Designing a minibinder against a ribonuclease P protein

How does a small protein hold on to a surface that is both oily and charged? Our target, the ribonuclease P protein component from Pigmentibacter, presents aromatic and aliphatic side chains on a helix and neighbouring strands, beside a loop of serines and lysines. Covering nonpolar groups is generally favorable, but polar groups that lose their water need new partners.

The target sequence: MQNQTNFLIEKIENFSLFFEKARKIKTNYFLFYFQVNNSLIDSSVLKYAIISSKKGVHKRAVKRNKARRRIRHALFSVLKTFDLPSEIALDIVFMANRSVLSVTWEQLLEEISLILQKSLKEKEKGFERK

The starting binder, 66 residues long: MTLQERFEGLFKFAKSVPFQSDSPLYKRAMSLGKEIEAMPESEREEKILEFLAVMDEFIAEIISEQ

Computed backbone of the complex, before any changes:
């Protein structure tokens, strides 16, 4: 019944607009920014980005690229079984912490799964505007 | 959204960034944000537009490091 995902996956296009309204959750491995809206199209949509900075992760680019890659691979692994409610647009941004370089694969998967579920529960709180 | 609302959202984002950026764009954005808060709201428009433009550049700088 389900294909790879039951929603569209795209990259975030307007970061300034996103960050104007995004909410934040801090985890041990990354900051998680998110915004939940009604989808503008007939399908649910997840838009994402992953940021890895010199200050937050490492001065060397190879390490920053590894951090992004670990989060990206873990995210897409979680998304294979993640269910996005109908007509929802979920925009997410991960800002990596250096601990992402050493966290176990299993812990990273678990944290991403939990934070995605939490973002959907926060829709009720964000809809109340505070 | 009004310009004031856009300013408030992006300044909140800038203040929440967990790492301190050595970026001149970040430093200028923080300086502009503080200046804007000290101004009467009726006089903020030009400075808010400047802040938004600087933040656009800062965010683009961050994203280009992917």
């Amino acid at each position: 019944m389900q294909n790879q995902t039951n929603f569209l996956i795209e990259k975030i296009e307007n970061f300034s607009l996103f960050f104007e309204k995004a909410r934040k959750i801090k985890t041990n491995y990354f900051l998680f920014y998110f915004q939940v809206n009604n989808s503008l199209i007939d399908s649910s949509v997840l838009k994402y980005a992953i940021i890895s900075s010199k200050k937050g992760v490492h001065k060397r680019a190879v390490k920053r690229n590894k951090a992004r890659r670990r989060i990206r691979h873990a995210l897409f692994s979680v998304l294979k079984t993640f269910d996005l409610p109908s007509e929802i647009a979920l925009d997410i941004v991960f800002m990596a912490n250096r601990s992402v370089l050493s966290v176990t694969w299993e812990q990273l998967l678990e944290e991403i799964s939990l934070i995605l579920q939490k973002s959907l529960k926060e829709k009720e709180k964000g809809f109340e505007r505070k | 959204m009004t310009l004031q609302e856009r300013f408030e959202g992006l300044f909140k984002f800038a203040k929440s960034v967990p790492f301190q950026s050595d970026s001149p764009l970040y430093k200028r954005a923080m300086s502009l944000g503080k200046e804007i808060e000290a101004m009467p709201e009726s006089e903020r428009e030009e400075k808010i537009l400047e802040f938004l433009a600087v933040m656009d550049e800062f965010i683009a700088e961050i994203i280009s490091e992917q």

Every structure and binding effect here comes from computer prediction, with nothing measured.

At the start, the binder's first and third helices meet around target F19, and the loop after the first helix reaches target K55. Each step makes mutations in the template, the best binder so far.

Problem: What do we expect from F19T+I62L?

Solution: It comes out ahead in the prediction and becomes the template. In the binder's loop, F19 lies against target K55, G56 and M95, whereas threonine only grazes that lysine. On the third helix, I62 rests on target I51, while leucine brushes both I51 and M95. These lighter contacts do not explain the gain.

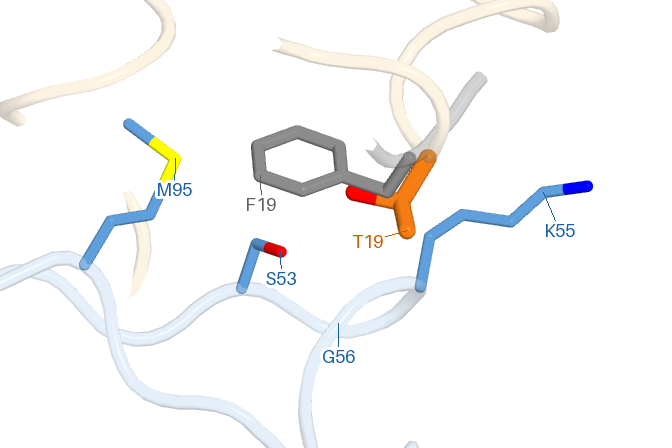
F19T beside target S53, K55, G56 and M95, with the old side chain gray, the new one orange and target residues blue. In every panel, a dashed line is a polar contact in that particular model; the description keeps to bonds found in a majority of the models.

Problem: How does L10A+F13Q fare?

Solution: It falls far behind in the prediction. On the first helix, L10 covers target F19 and E20, and F13 nestles among target F19, Y33 and M95. The variant cannot be placed reliably, plausibly because shrinking one side chain and making the other polar strips this patch of its nonpolar cover.

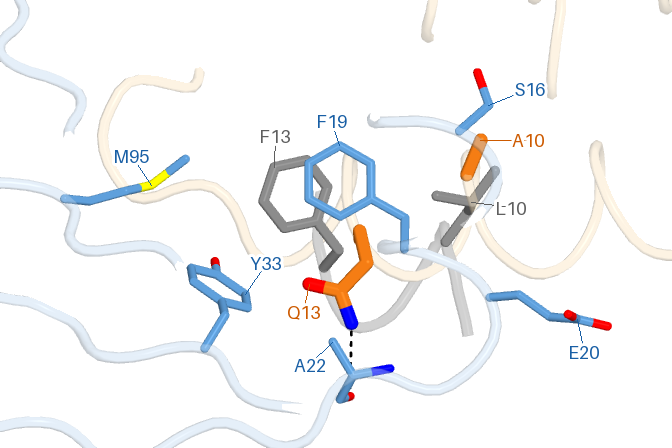
L10A+F13Q near target F19, E20, Y33 and M95.

Problem: What about R6E+F13W+Q20R?

Solution: The prediction puts it far behind, and the binder sits differently. Position 6, on the first helix, trades its salt bridge with target E20 for one with target R72. Tryptophan meets target E13, N14 and F15 instead of the old patch, and loop position 20 loses its faint touch on target S53. Charge reversal and added bulk may both drive the move.

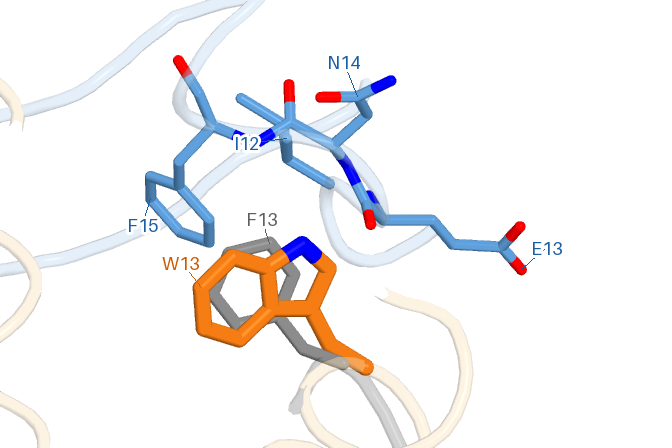
F13W near target E13, N14 and F15, with the old binder overlaid on the new placement.

Problem: Where does I59Y+L62Y land?

Solution: Far behind the template, with no dependable predicted arrangement. I59, on the third helix, normally fits against target F15, S16 and F19, with L62 near target I51. Two large rings bearing hydroxyls may crowd this surface.

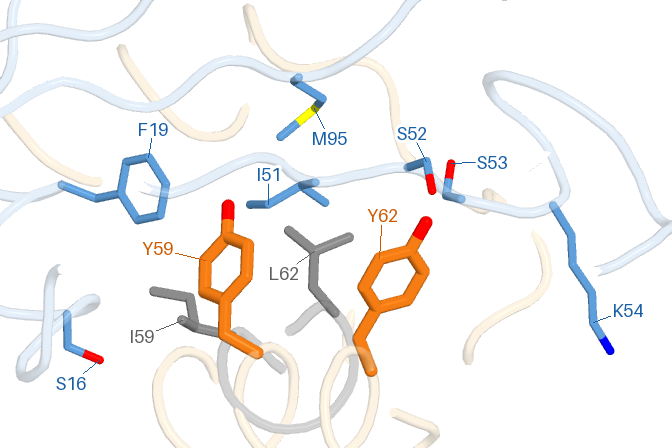
I59Y+L62Y overlaid on the template's placement, near target S16, F19, I51 and M95.

Problem: What follows from R6Q+S16G+E65A?

Solution: This variant trails badly in the prediction, and its placement is uncertain. Glutamine lacks the charge that pairs with target E20. Glycine removes the side chain of binder S16, a residue that touches target K24 and hydrogen-bonds to target Y33, and may loosen the first helix. Binder E65, on the third helix, only skims target S52 to K54, so it seems to have less to lose.

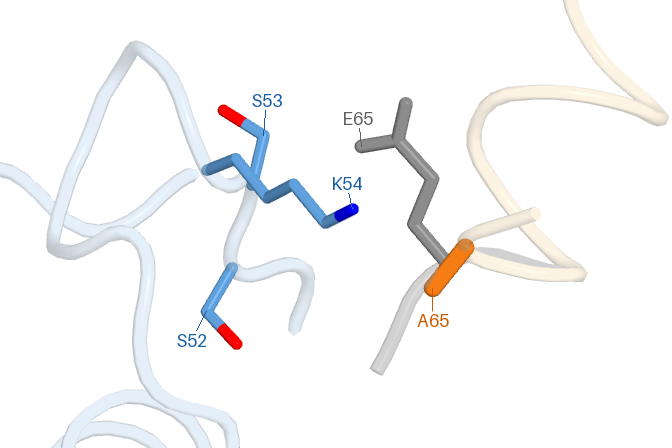
E65A overlaid on the template's placement, beside target S52, S53 and K54.

Problem: And R6M+V17Y+L62M?

Solution: It comes out far behind in the prediction. The binder shifts, bringing M6 against target S16 and L17, Y17 against target K55, and M62 against target I51. But the salt bridge to target E20 and the hydrogen bond to target Y33 vanish, and binder E5 approaches the like-charged target E20. The new packing apparently cannot repay these costs.

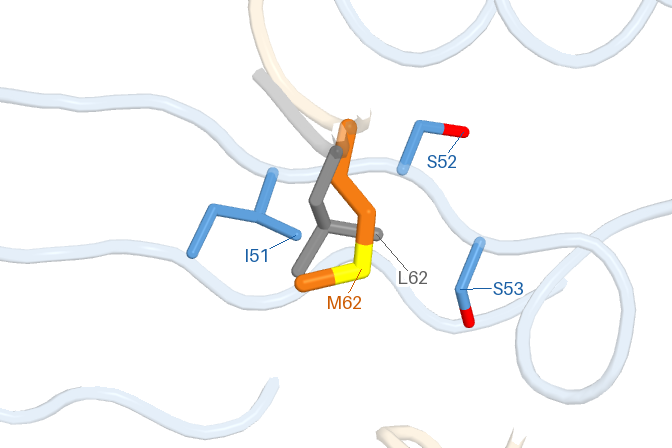
L62M near target I51, S52 and S53, with the old binder overlaid on the new placement.

Problem: How does Q20F+E65Y compare?

Solution: The prediction places it ahead, and both mutations join the template. Phenylalanine settles against target S53, which glutamine scarcely reaches. Tyrosine lies along target S52, S53 and K54, with a main-chain hydrogen bond to the backbone of S52 and another backbone hydrogen bond involving target R68. Binder L62 closes on target M95, while binder Q66 gives up its bond to target R68 and meets target A49. Flat rings seem to suit this loop, though we cannot divide the credit.

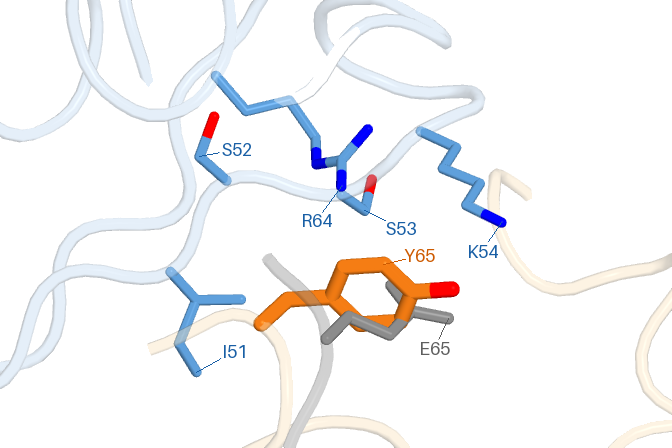
E65Y beside target S52, S53, K54 and R64.

Problem: What happens with R6E+F20M?

Solution: It drops far behind, without a trustworthy predicted complex. Glutamate would face target E20, turning attraction into repulsion, while methionine replaces the ring against target S53. Charge is a likely cause, but it is not isolated.

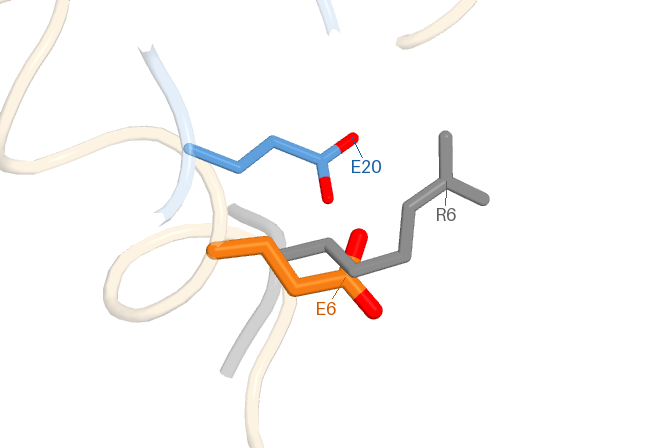
R6E overlaid on the template's placement, with target E20.

Problem: What would you expect of K12W+F13Y+L62A?

Solution: The template stays far ahead in the prediction, and the variant finds no clear placement. Binder K12 has no lasting target contact to lose. However, F13Y adds a hydroxyl near target F19, Y33 and M95, and alanine shortens the reach toward target I51 and M95. Either could spoil the nonpolar fit.

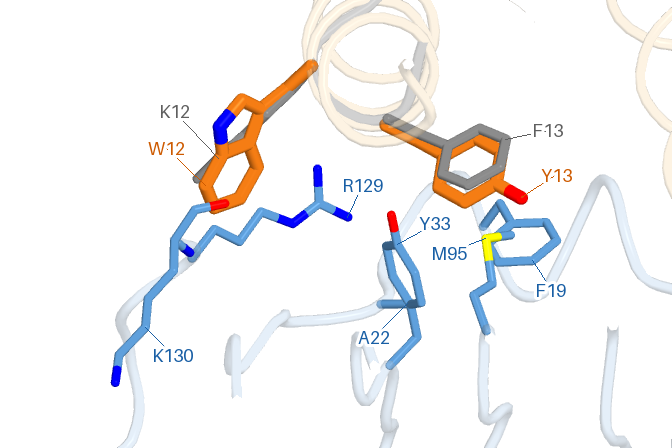
K12W+F13Y overlaid on the template's placement, with target F19, Y33, M95, R129 and K130.

Problem: How does T19N+I63M do?

Solution: It finishes far behind in the prediction. In the template, T19 now leans on target K55 and G56, and I63, on the third helix, on target F15. Both mutations replace a beta-branched side chain with a more flexible one, which may matter, but without a reliable structure the cause stays open.

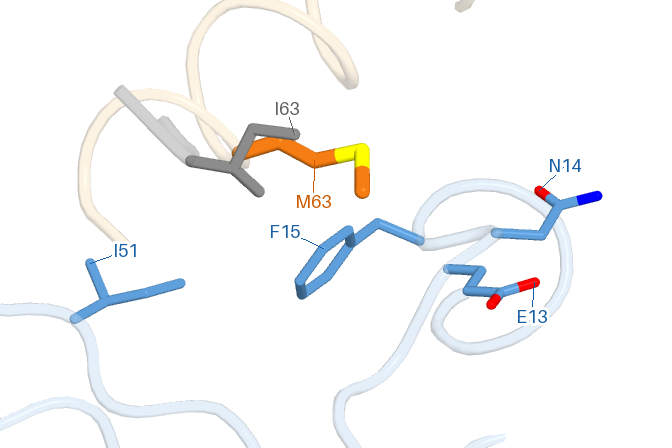
I63M overlaid on the template's placement, near target F15 and I51.

Problem: What of F13L+D22E+L62K?

Solution: The prediction leaves it far behind, with no settled binding mode. Leucine removes the ring beside target F19 and Y33, and lysine brings a charge to target I51 and M95, where shedding water is probably costly. D22E keeps the charge of a loop residue that only grazes target K55.

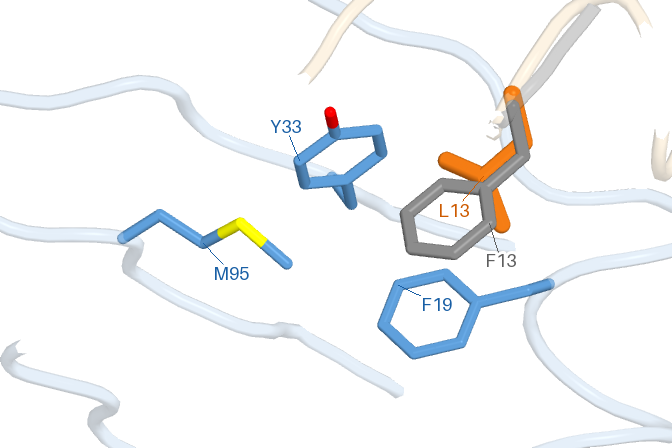
F13L overlaid on the template's placement, among target F19, Y33 and M95.

Problem: Where does S16A+F20Y+Y65H stand?

Solution: Far behind in the prediction. Alanine still touches target K24 but loses the hydrogen bond to target Y33. Y20 keeps the contact with target S53. Histidine retains the backbone bond to target R68 but lets go of target S52 to K54, and binder L62 leaves target M95. The losses at binder positions 16 and 65 are the likelier causes.

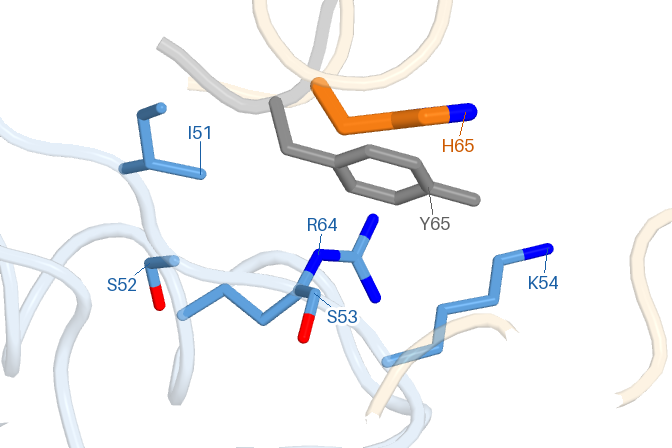
Y65H beside target S52, S53, K54 and R64.

Problem: What does Y26R+Y65E bring?

Solution: It comes out far behind in the prediction. Position 26, on the second helix, makes no lasting target contact either way. E65 touches target S53 and hydrogen-bonds with target K54 and R64 in place of S52 and R68. Binder V17, T19 and F20 also lose their packing, so the cost may lie partly in unsettling this template's loop region.

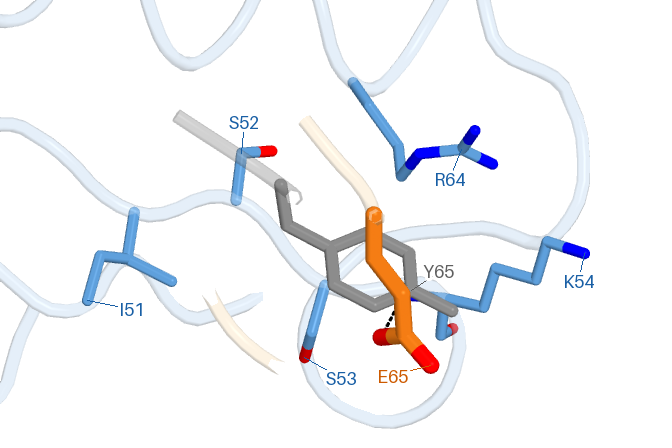
Y65E beside target S52, S53, K54 and R64.

Problem: How about R6N+D56S+Q66E?

Solution: This one lags far behind, and its predicted position is unreliable. Asparagine cannot form the salt bridge to target E20. Serine may fall short of target S16, to which D56 hydrogen-bonds from the third helix, and Q66E adds charge beside target F15 and A49. Any of these could contribute.

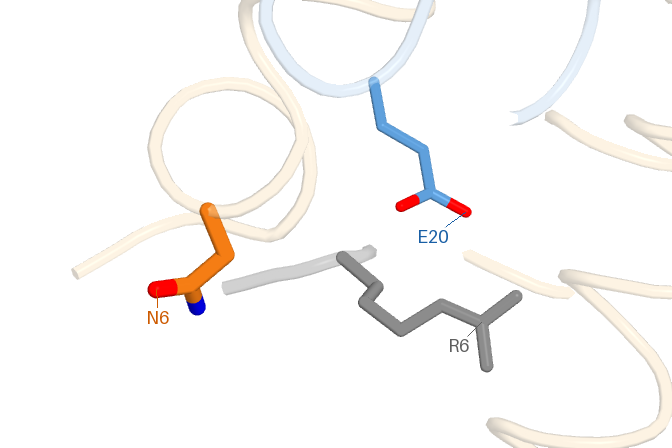
R6N overlaid on the template's placement, with target E20.

Problem: What results from D56L+L62E?

Solution: It ends far behind in the prediction, with no convincing fit. Leucine's side chain cannot hydrogen-bond to target S16, and glutamate would sit against nonpolar target I51 and M95. Each site seems to receive the chemistry better suited to the other.

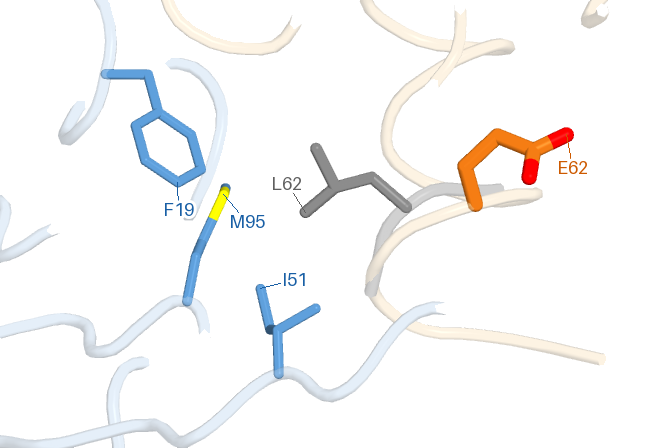
L62E overlaid on the template's placement, near target F19, I51 and M95.

Problem: And S21E+I59S?

Solution: The prediction sets it far behind and cannot place it firmly. Binder S21, in the loop, hydrogen-bonds to target K55, as glutamate might too. The stronger suspect is I59S, which takes nonpolar bulk away from target F15 and F19.

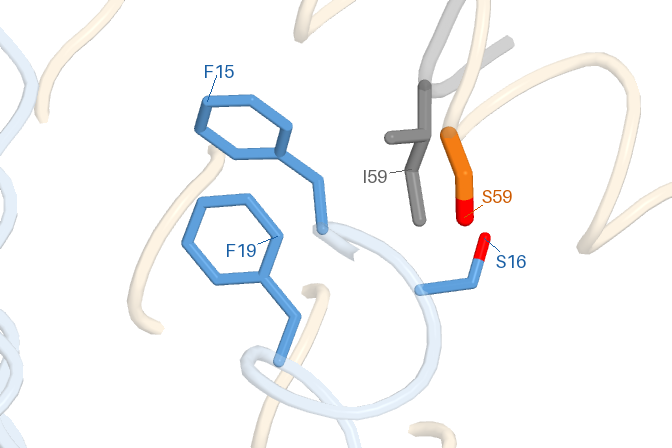
I59S overlaid on the template's placement, near target F15, S16 and F19.

Problem: How does P18E+T19P+Y26R fare?

Solution: It comes out ahead in the prediction, and all three mutations enter the template. Where P18 has no stable contact, glutamate at the end of the first helix forms a salt bridge and a backbone hydrogen bond with target K55. P19 touches target K55 and G56 more lightly than threonine, and R26 still has no lasting partner on the target.

Binder F20 now reaches target L31 and G56 and exchanges packing on target S53 for a backbone hydrogen bond, although binder F13 leaves target M95 and binder Q66 leaves target A49. Charge pairing and a loop reshaped by proline may both help.

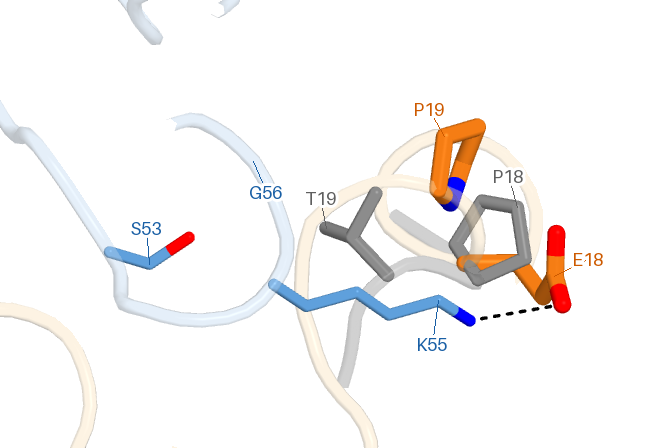
P18E+T19P beside target S53, K55 and G56.

Problem: What do we expect from P19Q+F20Y+Y65E?

Solution: It comes out about level in the prediction, so the template stays. Q19 skims target K55 and G56 as proline does, and Y20 keeps target L31, G56, M95 and the bond to S53, though not A96 or N97. E65 covers less than tyrosine but hydrogen-bonds with target K54 and R64. Binder E18 loses its salt bridge, while binder F13 regains target M95. In this setting, neither that bridge nor Y65 appears indispensable.

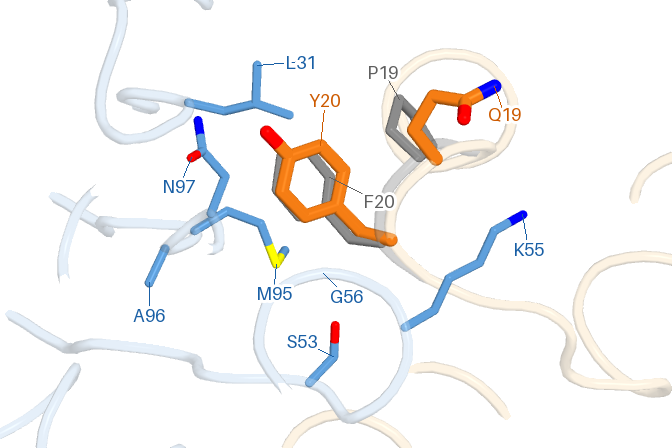
P19Q+F20Y among target L31, S53, K55, G56 and M95.

The best design is therefore the starting binder with P18E+F19P+Q20F+Y26R+I62L+E65Y. It comes out far ahead of the start in the prediction, with a confidently modelled interface.

Its sequence: MTLQERFEGLFKFAKSVEPFSDSPLRKRAMSLGKEIEAMPESEREEKILEFLAVMDEFIAELISYQ

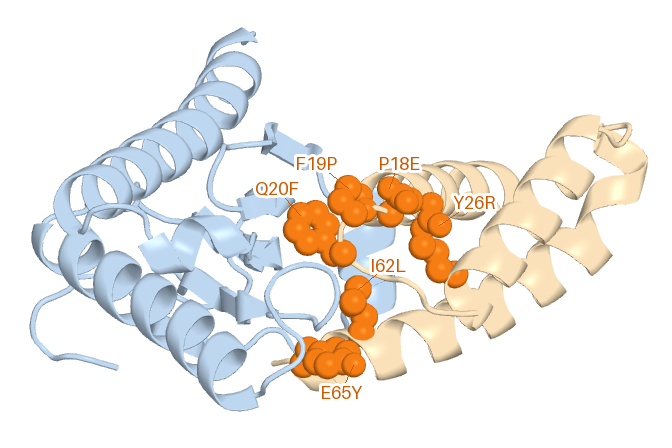
The final complex, with the target pale blue, the binder pale orange and side chains that differ from the start as orange spheres.

What, then, does this target want? Since mutations always come in groups here, each preference is an inference. The predictions favor a nonpolar centre: binder L10, F13, I59 and I63 over target F15 and F19, and binder L62 against target I51 and M95. Around it they favor matched polar partners, with arginine at 6 for target E20, serine at 16 for target Y33 and aspartate at 56 for target S16.

Along the target's loop, they favor an aromatic ring at binder position 20 and acidic residues at 18 and 22 near target K55. Tyrosine suits position 65, though glutamate is tolerated in one combination after the binder's loop changes. They disfavor combinations that replace binder R6 or F13, put serine or tyrosine at 59, or bring a charge to 62.